The starting design is an antibody Fv set against a nucleotide-binding domain-containing protein from Alphaproteobacteria. Its VH and VL domains share a target loop and the strands on either side of it. Every structure and binding outcome here is a computed prediction, not a measurement.

Target sequence: MHQPTVLRSLHLQSPTWQNAEHVSRNVQVFAEYCSSQYSITRHRISSGEALPPRGGLWFDVRVNKFQTVPNDCYVRWRITNTGAVAMALNKGCGGFEKPIDAYRRWESLEYRGVHMAEAFIIRKADNRLVGFSDPFYVVIQ

Starting design: VH: QVQLVQSGAEVKKPGASVKVSCKASGYTYTDLNSSWVRQAPGQGLEWMGVIRSDGKAKYAQKLQGRVTMTTDTSTSTAYMELRSLRSDDTAVYYCARDDDDGDIVWGQGTTVTVSS VL: DIQMTQSPSSLSASVGDRVTITCRASEDIFMFLSWYQQKPGKAPKLLIYAASILETGVPSRFSGSGSGTDFTLTISSLQPEDFATYYCQQDIPDGTFGQGTKLEIK

Predicted starting complex, target first:
């Protein structure tokens, strides 16, 4: 899978935070394919896996591979939608979104294209970025 | 590693309410949904509803207006309250929840008996 | 609510038999269907989710298939411990169950 060129062409919003002295890249996004936000059965998917425009994904985040985000931090999500339909509808730009449930974020699978999710971990005390993830890619066909 | 422990059996009269608790232990994650399922004696499983960790819930249409589900994330406990009890609410009430590995963990069940 | 209809309601089979249980949804639920096993006096146990994915620790003689409205649970070689009642459940967006299939050995 090539890294999409879409990152260079997007109009991304500026973050509301500055970097901390040390910013970790040991931040992992994972996604689970579900029928709805209320499902209790979860199907873990891999980054780049192709999915139909049915159901949705719970995105969640771990630090140091398996640890939860510390409670003195908060999370912001950047969901970037690409493809001709998303760009034609002016939905290709990613802003920073709050989690919907604890640290996780729900996204319905609606538009064909390559989409990605990024997690940003910010320390509450001084509002500084302490970690962020690689993109998690979603291919909707 | 994950366990769900439910409150004890209840005997109620018609018209009363019951509130069943479901305490989770061994969970690393706090953002998992909880579902409630009941089973009348000799009958099949009946889905009652589901609640997200942020308190948003969906209920079976049959029970809409009589059931309330809540969560307390500080104690890792989910609650189901059923009001205006009838004799046909006699059942074993189960909570169910994802575990950290994507399996489903069930509580041991809570017997609620409604009799006059 | 989506209606889930299982067939048969009960069946008897011998050890070693191939057993098939079906589940039909009143609406298209794609692949969002689970199968559970329940033994008397016990909570249900998840066998299969997403129509065909076997849960960890479940024997490989269990398999699931289907998409849309018609789904099948198959036990390829029945064992004595498979005596139980089996339920399908859809999870879009509510979690209605089928009425159950009681499997009796012998």
């Amino acid at each position: 899978m090539h890294q999409p060129t879409v990152l260079r062409s997007l109009h991304l919003q500026s973050p509301t935070w500055q970097n901390a002295e040390h910013v970790s890249r040991n931040v992992q996004v994972f996604a689970e394919y579900c029928s709805s936000q209320y499902s209790i059965t979860r199907h873990r998917i891999s980054s780049g896996e192709a999915l139909p425009p049915r159901g949705g994904l719970w995105f969640d985040v771990r630090v140091n591979k398996f640890q939860t985000v510390p409670n003195d931090c908060y999370v912001r999500w950047r969901i970037t939608n690409t493809g001709a339909v998303a760009m034609a509808l002016n939905k290709g730009c990613g802003g920073f979104e709050k989690p919907i449930d604890a640290y996780r974020r729900w996204e319905s699978l609606e538009y064909r294209g390559v989409h990605m999710a990024e997690a940003f971990i910010i320390r509450k005390a001084d509002n500084r970025l302490v970690g962020f993830s690689d993109p998690f890619y979603v291919v909707i066909q | 590693q994950v366990q769900l422990v439910q409150s004890g059996a209840e005997v109620k009269k018609p018209g009363a309410s019951v509130k069943v608790s479901c305490k989770a232990s061994g969970y690393t994650y706090t953002d998992l949904n909880s579902s409630w399922v009941r089973q009348a004696p000799g009958q099949g499983l009946e889905w009652m509803g589901v609640i997200r960790s942020d308190g948003k819930a969906k209920y079976a249409q049959k029970l809409q207006g009589r059931v309330t589900m809540t969560t307390d994330t500080s104690t890792s406990t989910a609650y189901m309250e059923l009001r205006s009890l009838r004799s046909d609410d006699t059942a074993v009430y189960y909570c169910a929840r994802d575990d950290d590995d994507g399996d489903i963990v069930w509580g041991q069940g809570t017997t609620v008996t409604v009799s006059s | 609510d989506i209606q889930m209809t299982q067939s048969p309601s009960s069946l008897s089979a011998s050890v070693g038999d191939r057993v098939t249980i079906t589940c039909r949804a009143s609406e298209d639920i794609f692949m969002f269907l689970s199968w559970y096993q329940q033994k008397p006096g016990k909570a249900p146990k998840l066998l299969i989710y997403a129509a065909s994915i076997l849960e960890t620790g479940v024997p490989s003689r269990f398999s699931g298939s289907g998409s849309g409205t018609d789904f099948t649970l198959t036990i390829s070689s029945l064992q004595p411990e498979d005596f139980a009642t089996y339920y399908c459940q859809q999870d879009i967006p509510d979690g209605t169950f089928g009425q159950g299939t009681k499997l009796e050995i012998k």

Numbering runs sequentially along each chain, without a standard antibody scheme. The target's central loop spans Ser35 to Thr41. VH surrounds its Tyr38 and Ile40, while VL hydrogen-bonds to Ser35, Ser39 and Thr41. Farther out, binder aspartates pair with target Arg42, Arg54 and Arg104. Each candidate is compared with the template, the best design so far.

## VH T30D

Once T30D is introduced into CDR-H1, predicted binding is neither tighter nor weaker. VH Thr30 only grazes target Ala102, and aspartate finds no steady partner, so little seems to be at stake. The template stays.

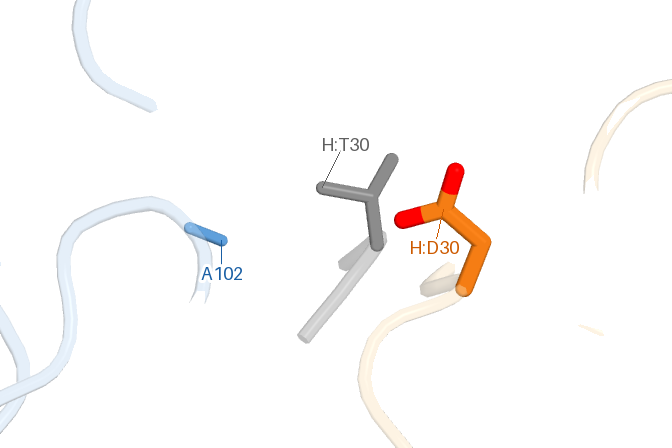
VH T30D near target Ala102, with the old side chain gray, the new one orange and target residues blue. Only one of the repeated predictions is pictured each time, with dashes for its possible hydrogen bonds; some don't hold up in repeat predictions, and the text doesn't count them.

## VH V50Y and VL F30R

When you put in VH V50Y and VL F30R, predicted affinity falls sharply. VH Val50, in CDR-H2, rests against target Tyr38, and VL Phe30, in CDR-L1, lies against target Tyr33, Pro52 and Arg54. The candidate has no reliable pose. Tyrosine could crowd the first site and arginine could repel Arg54 at the second, but the two effects cannot be separated.

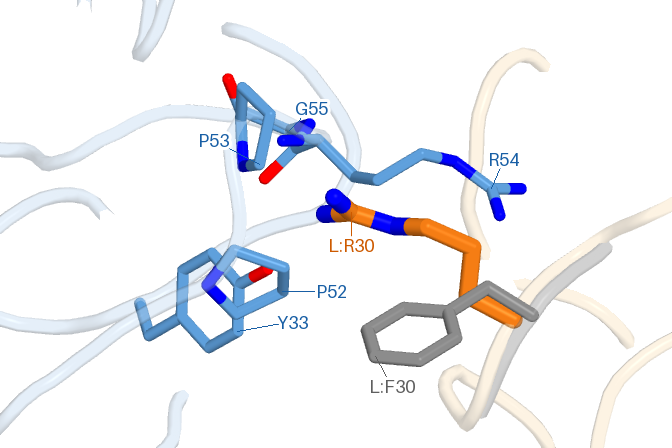
VL F30R laid onto the template's pose, with target Tyr33, Pro52 and Arg54.

## VH D98E

The predicted effect of D98E on binding is negative. VH Asp98, in CDR-H3, sits against target Ile40 and forms a salt bridge with Arg42. Glutamate preserves the charge, yet the complex becomes uncertain, perhaps because the longer side chain fits poorly.

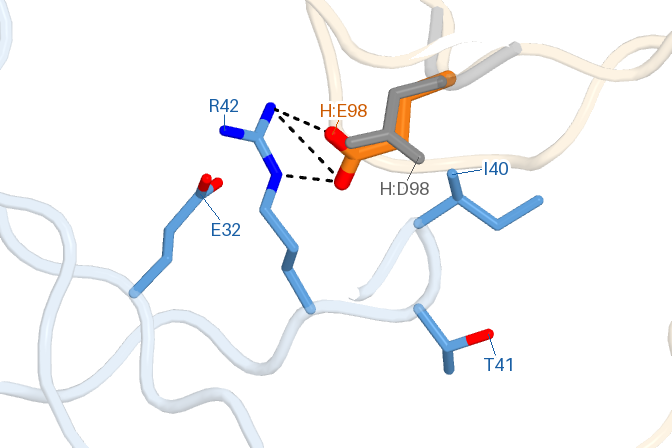
VH D98E with target Glu32, Ile40, Thr41 and Arg42.

## VH V50L

With V50L alone, the candidate is predicted to bind far more loosely. VH Val50's contact with target Tyr38 gives way to an unresolved pose. Leucine is also hydrophobic, but longer and differently branched, which suggests that shape matters here.

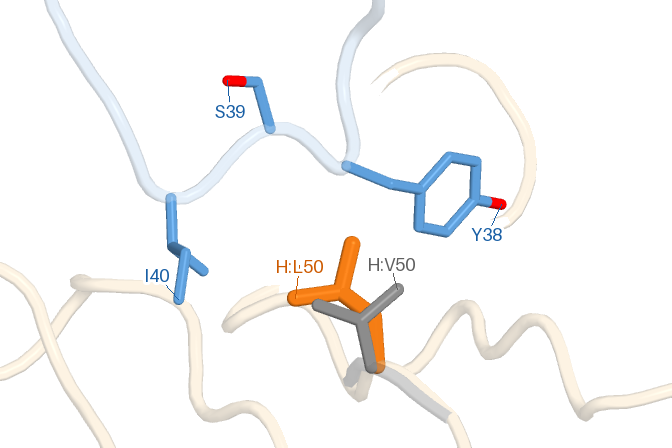
VH V50L laid onto the template's pose, with target Tyr38, Ser39 and Ile40.

## VL I53R

Once I53R enters CDR-L2, the Fv is expected to bind about as well as before. VL Ile53 leans on target His43, and arginine keeps that contact while adding a hydrogen bond. The bond may merely replace those arginine would make with water. The template keeps isoleucine.

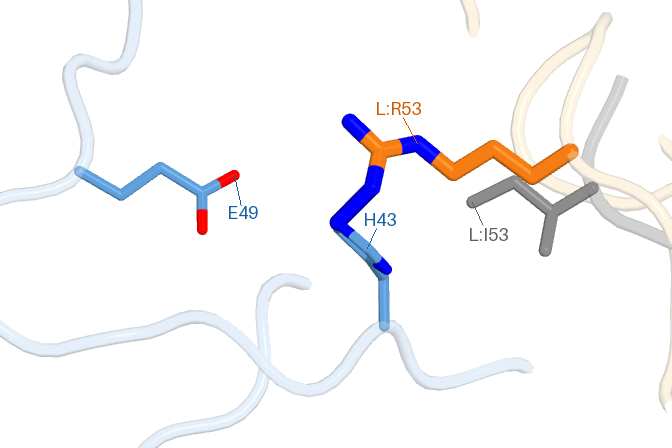
VL I53R with target His43 and Glu49.

## VH D101Y

When you put D101Y into CDR-H3, predicted affinity falls. VH Asp101 only brushes target Arg42, yet with tyrosine the Fv cannot be placed reliably. So faint a contact does not explain the loss.

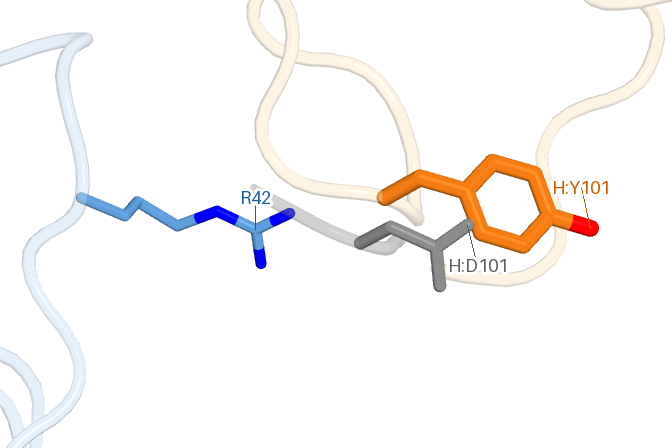
VH D101Y beside target Arg42.

## VH D100Y

The computed effect of D100Y, one position earlier, is neutral. VH Asp100 also skims target Arg42, whereas tyrosine reaches target Arg62, lying against it and forming a hydrogen bond. Meanwhile VH Ile104 loses touch with target Thr41, possibly cancelling the gain. The substitution is not kept.

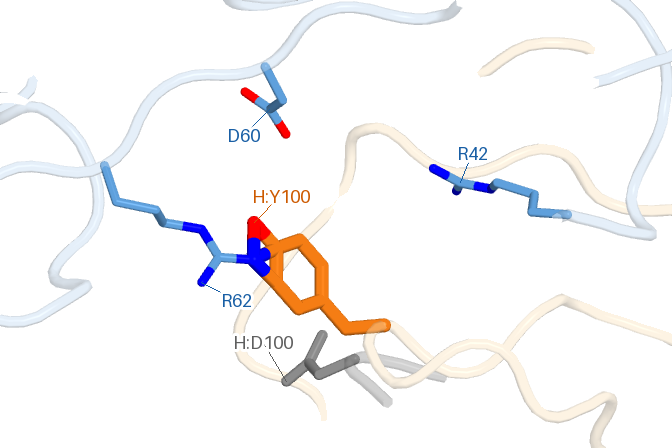
VH D100Y with target Arg42, Asp60 and Arg62.

## VL D91Y

With D91Y in CDR-L3, the candidate is predicted to hold the target far more loosely. VL Asp91 hydrogen-bonds to target Ser35, Ser39 and Thr41, and tyrosine leaves no convincing pose. A bulky ring is probably a poor stand-in for a compact carboxylate among these hydroxyls.

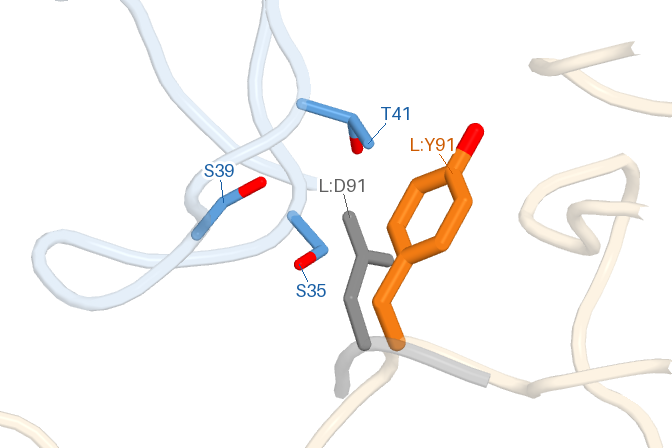
VL D91Y laid onto the template's pose, with target Ser35, Ser39 and Thr41.

## VH V50G and K56V

Once V50G and K56V are introduced into CDR-H2, the Fv becomes a much weaker predicted binder, with no settled orientation. Glycine removes the side chain supporting target Tyr38, which VH Lys56 only grazes. A cavity at VH position 50 is a plausible cause, though K56V may contribute.

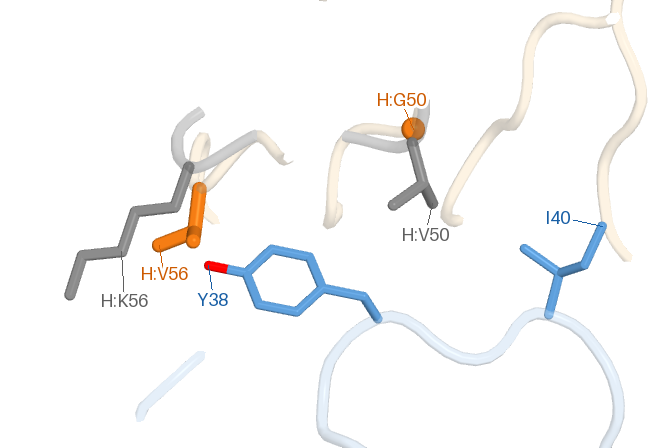
VH V50G and K56V laid onto the template's pose, with target Tyr38 and Ile40.

## VL D91T

When you put D91T into VL, predicted affinity drops steeply and the pose becomes unreliable. Threonine is small and polar, so excess bulk cannot be the whole story at this position. Its neutral hydroxyl apparently cannot reproduce aspartate's bonds to target Ser35, Ser39 and Thr41.

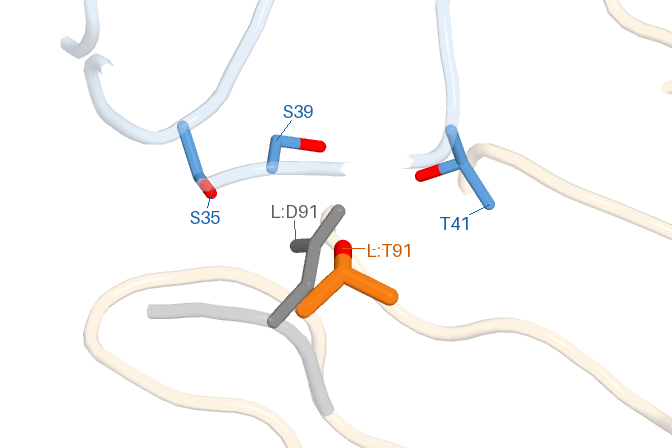
VL D91T laid onto the template's pose, with target Ser35, Ser39 and Thr41.

## VH N33Y and VL F32Y

The predicted effect of VH N33Y with VL F32Y is strongly negative. VH Asn33, in CDR-H1, hydrogen-bonds to the target backbone from Gln37 to Ser39. VL Phe32, in CDR-L1, nestles against target Tyr33, Cys34, Ser35 and Gly55. No dependable pose emerges. Both substitutions add bulk at close quarters, and either could be responsible.

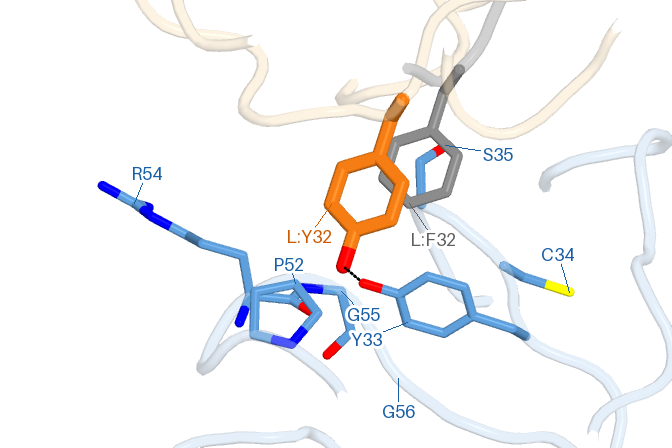
VL F32Y with target Tyr33, Cys34, Ser35 and Gly55.

## VL D91S

With D91S, modelled binding is far looser, and the Fv again has no clear placement. Tyrosine, threonine and serine all offer a hydroxyl, and none replaces VL Asp91. The likely requirement is the carboxylate, whose charged oxygens readily accept hydrogen bonds from the target loop.

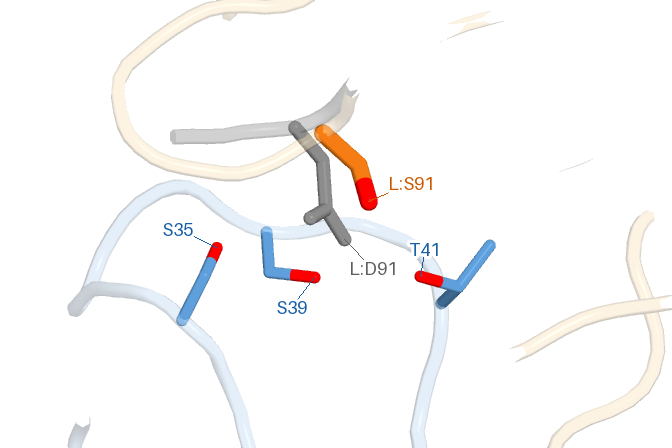
VL D91S laid onto the template's pose, with target Ser35, Ser39 and Thr41.

## VH N33I and A57T

Once N33I and A57T are introduced into VH, the Fv becomes a tighter predicted binder. VH Ile33 gives up asparagine's hydrogen bonds to the loop and settles against target Ile40. VH Thr57, in CDR-H2, only skims target Tyr38, as alanine did. Backbone hydrogen bonds from VH Asp31 to target Arg104 and from VH Asp99 to target Arg42 also disappear.

Burying hydrophobic surface may outweigh these polar losses, though neither substitution is tested alone. Both join the template.

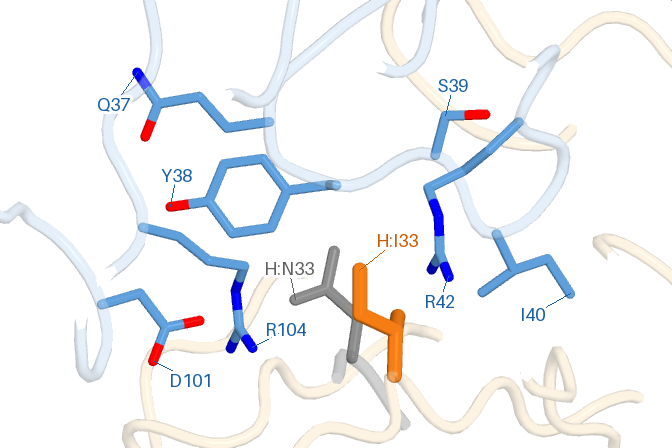
VH N33I with target Gln37, Tyr38, Ser39 and Ile40.

## VH D54Y and VL F30I

When you add VH D54Y and VL F30I, predicted affinity plunges and no trustworthy pose remains. VH Asp54, in CDR-H2, sits near the like charge of target Asp101, so replacing it might relieve repulsion. However, tyrosine adds bulk, and VL loses the flat ring that covers target Pro52 and Arg54. Either could account for the drop.

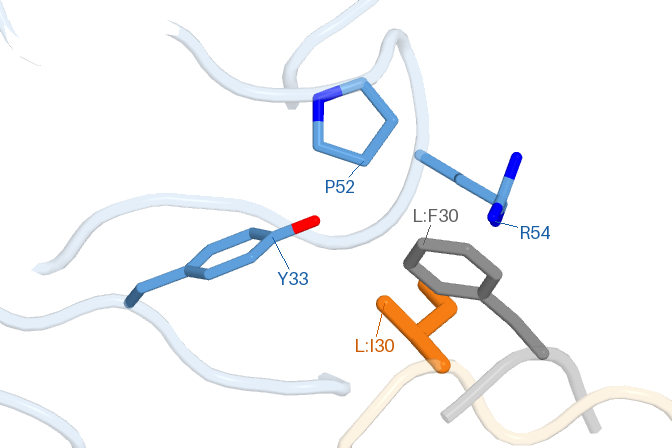
VL F30I with target Tyr33, Pro52 and Arg54.

## VH D98P

The predicted effect of D98P on binding is positive. VH Pro98 keeps aspartate's packing against target Ile40 and Arg42 but gives up its salt bridge. VH Asp31 now pairs with Arg42 and is no longer close to the like charge of target Asp60. VH Ile33 gains contact with target Tyr38. In VL, Met31 takes over target Pro52 from Phe30, and Asp28 loses its salt bridge to target Arg54.

Proline may stiffen CDR-H3 while offering Ile40 a compact, nonpolar neighbor. D98P enters the template.

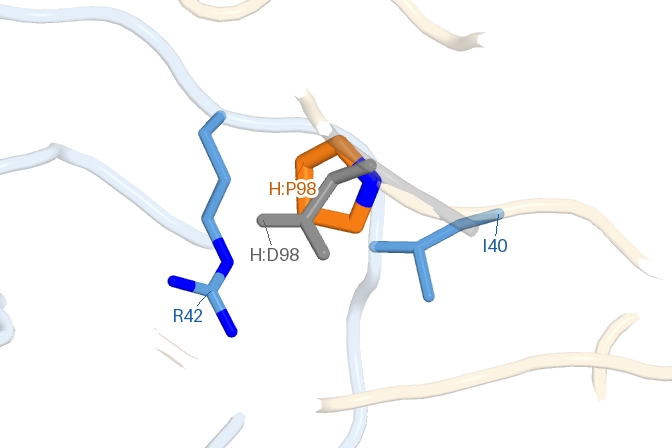
VH D98P with target Ile40 and Arg42.

## VH P98N

With P98N, the candidate is expected to bind more loosely than the template. Asparagine still touches target Arg42 but loses Ile40. VH Ile33 also leaves target Tyr38, and VL Met31 leaves target Pro52 and Arg54. Regained contacts with target Cys34 and Thr41 apparently do not compensate. Together with the glutamate result, this suggests that a snug fit against Ile40 matters more than charge. Proline stays.

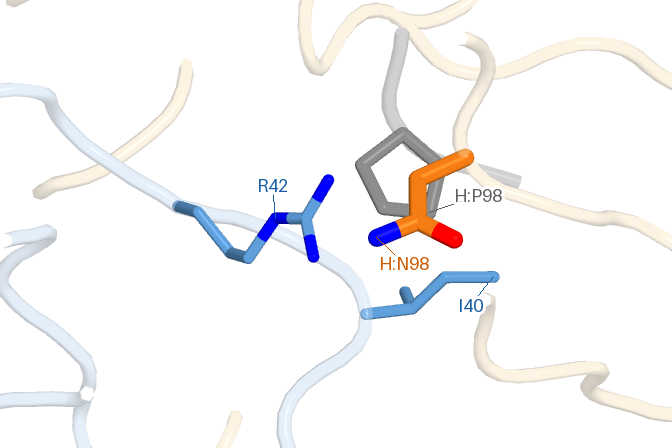
VH P98N with target Ile40 and Arg42.

## VH G102N

Once G102N is introduced into CDR-H3, predicted binding tightens. VH Gly102 hardly reaches target Arg42, whereas asparagine rests on target His43 and hydrogen-bonds to the backbone of Arg44. An amide suits the exposed backbone of a strand, which may explain the gain.

Elsewhere, VH Tyr29 meets target Glu32, VH Thr30 makes a backbone hydrogen bond to target Arg104, and VL Asp28 recovers its salt bridge with target Arg54. VL Met31 loses target Pro52 and Arg54. G102N is kept.

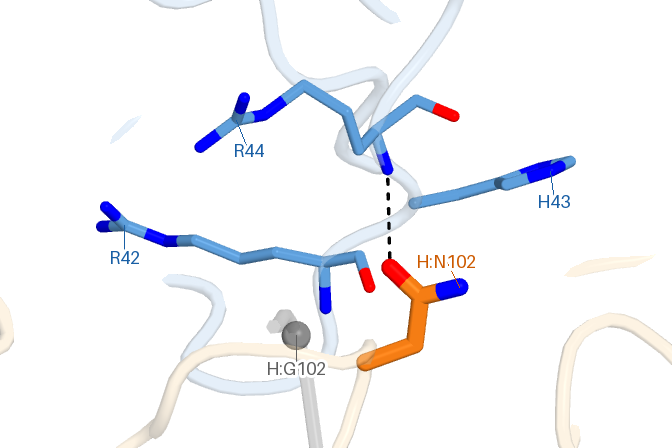
VH G102N with target Arg42, His43 and Arg44.

## The resulting design

The best design carries N33I, A57T, D98P and G102N, all in VH. It is predicted to bind far better than the starting design, with a confidently modelled interface.

Final design: VH: QVQLVQSGAEVKKPGASVKVSCKASGYTYTDLISSWVRQAPGQGLEWMGVIRSDGKTKYAQKLQGRVTMTTDTSTSTAYMELRSLRSDDTAVYYCARPDDDNDIVWGQGTTVTVSS VL: DIQMTQSPSSLSASVGDRVTITCRASEDIFMFLSWYQQKPGKAPKLLIYAASILETGVPSRFSGSGSGTDFTLTISSLQPEDFATYYCQQDIPDGTFGQGTKLEIK

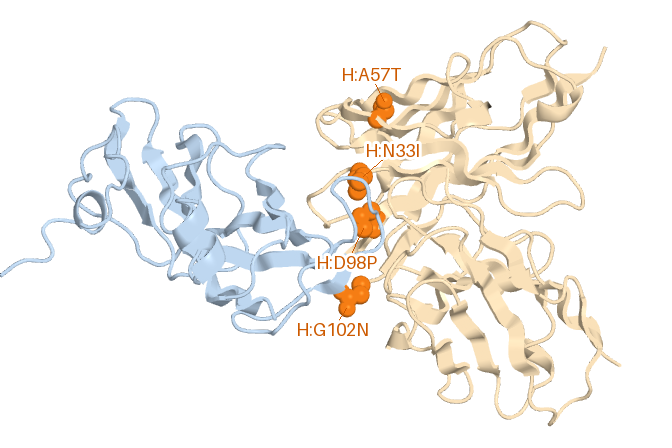
The final complex, with the target pale blue, the binder pale orange and side chains that differ from the start as orange spheres.

## What this target wants

The predictions favor compact, nonpolar side chains around target Tyr38 and Ile40: valine at VH 50, proline at VH 98 and, on the evidence of a paired substitution, isoleucine at VH 33. They strongly favor aspartate at VL 91, facing target Ser35 and Ser39. Asparagine at VH 102 extends the interface along the neighboring strand, while VH Asp31 and VL Asp28 pair with the target's arginines.

VL Phe30 and Phe32 cover the patch around target Tyr33, Pro52 and Arg54. Keeping them is the cautious choice, although they are only ever changed alongside other residues.

The predictions argue against leucine at VH 50, hydroxyl side chains at VL 91, glutamate or asparagine at VH 98, and tyrosine at VH 101. VH 30, VH 100 and VL 53 tolerate the substitutions tried, but a new hydrogen bond at the latter two brings no predicted gain.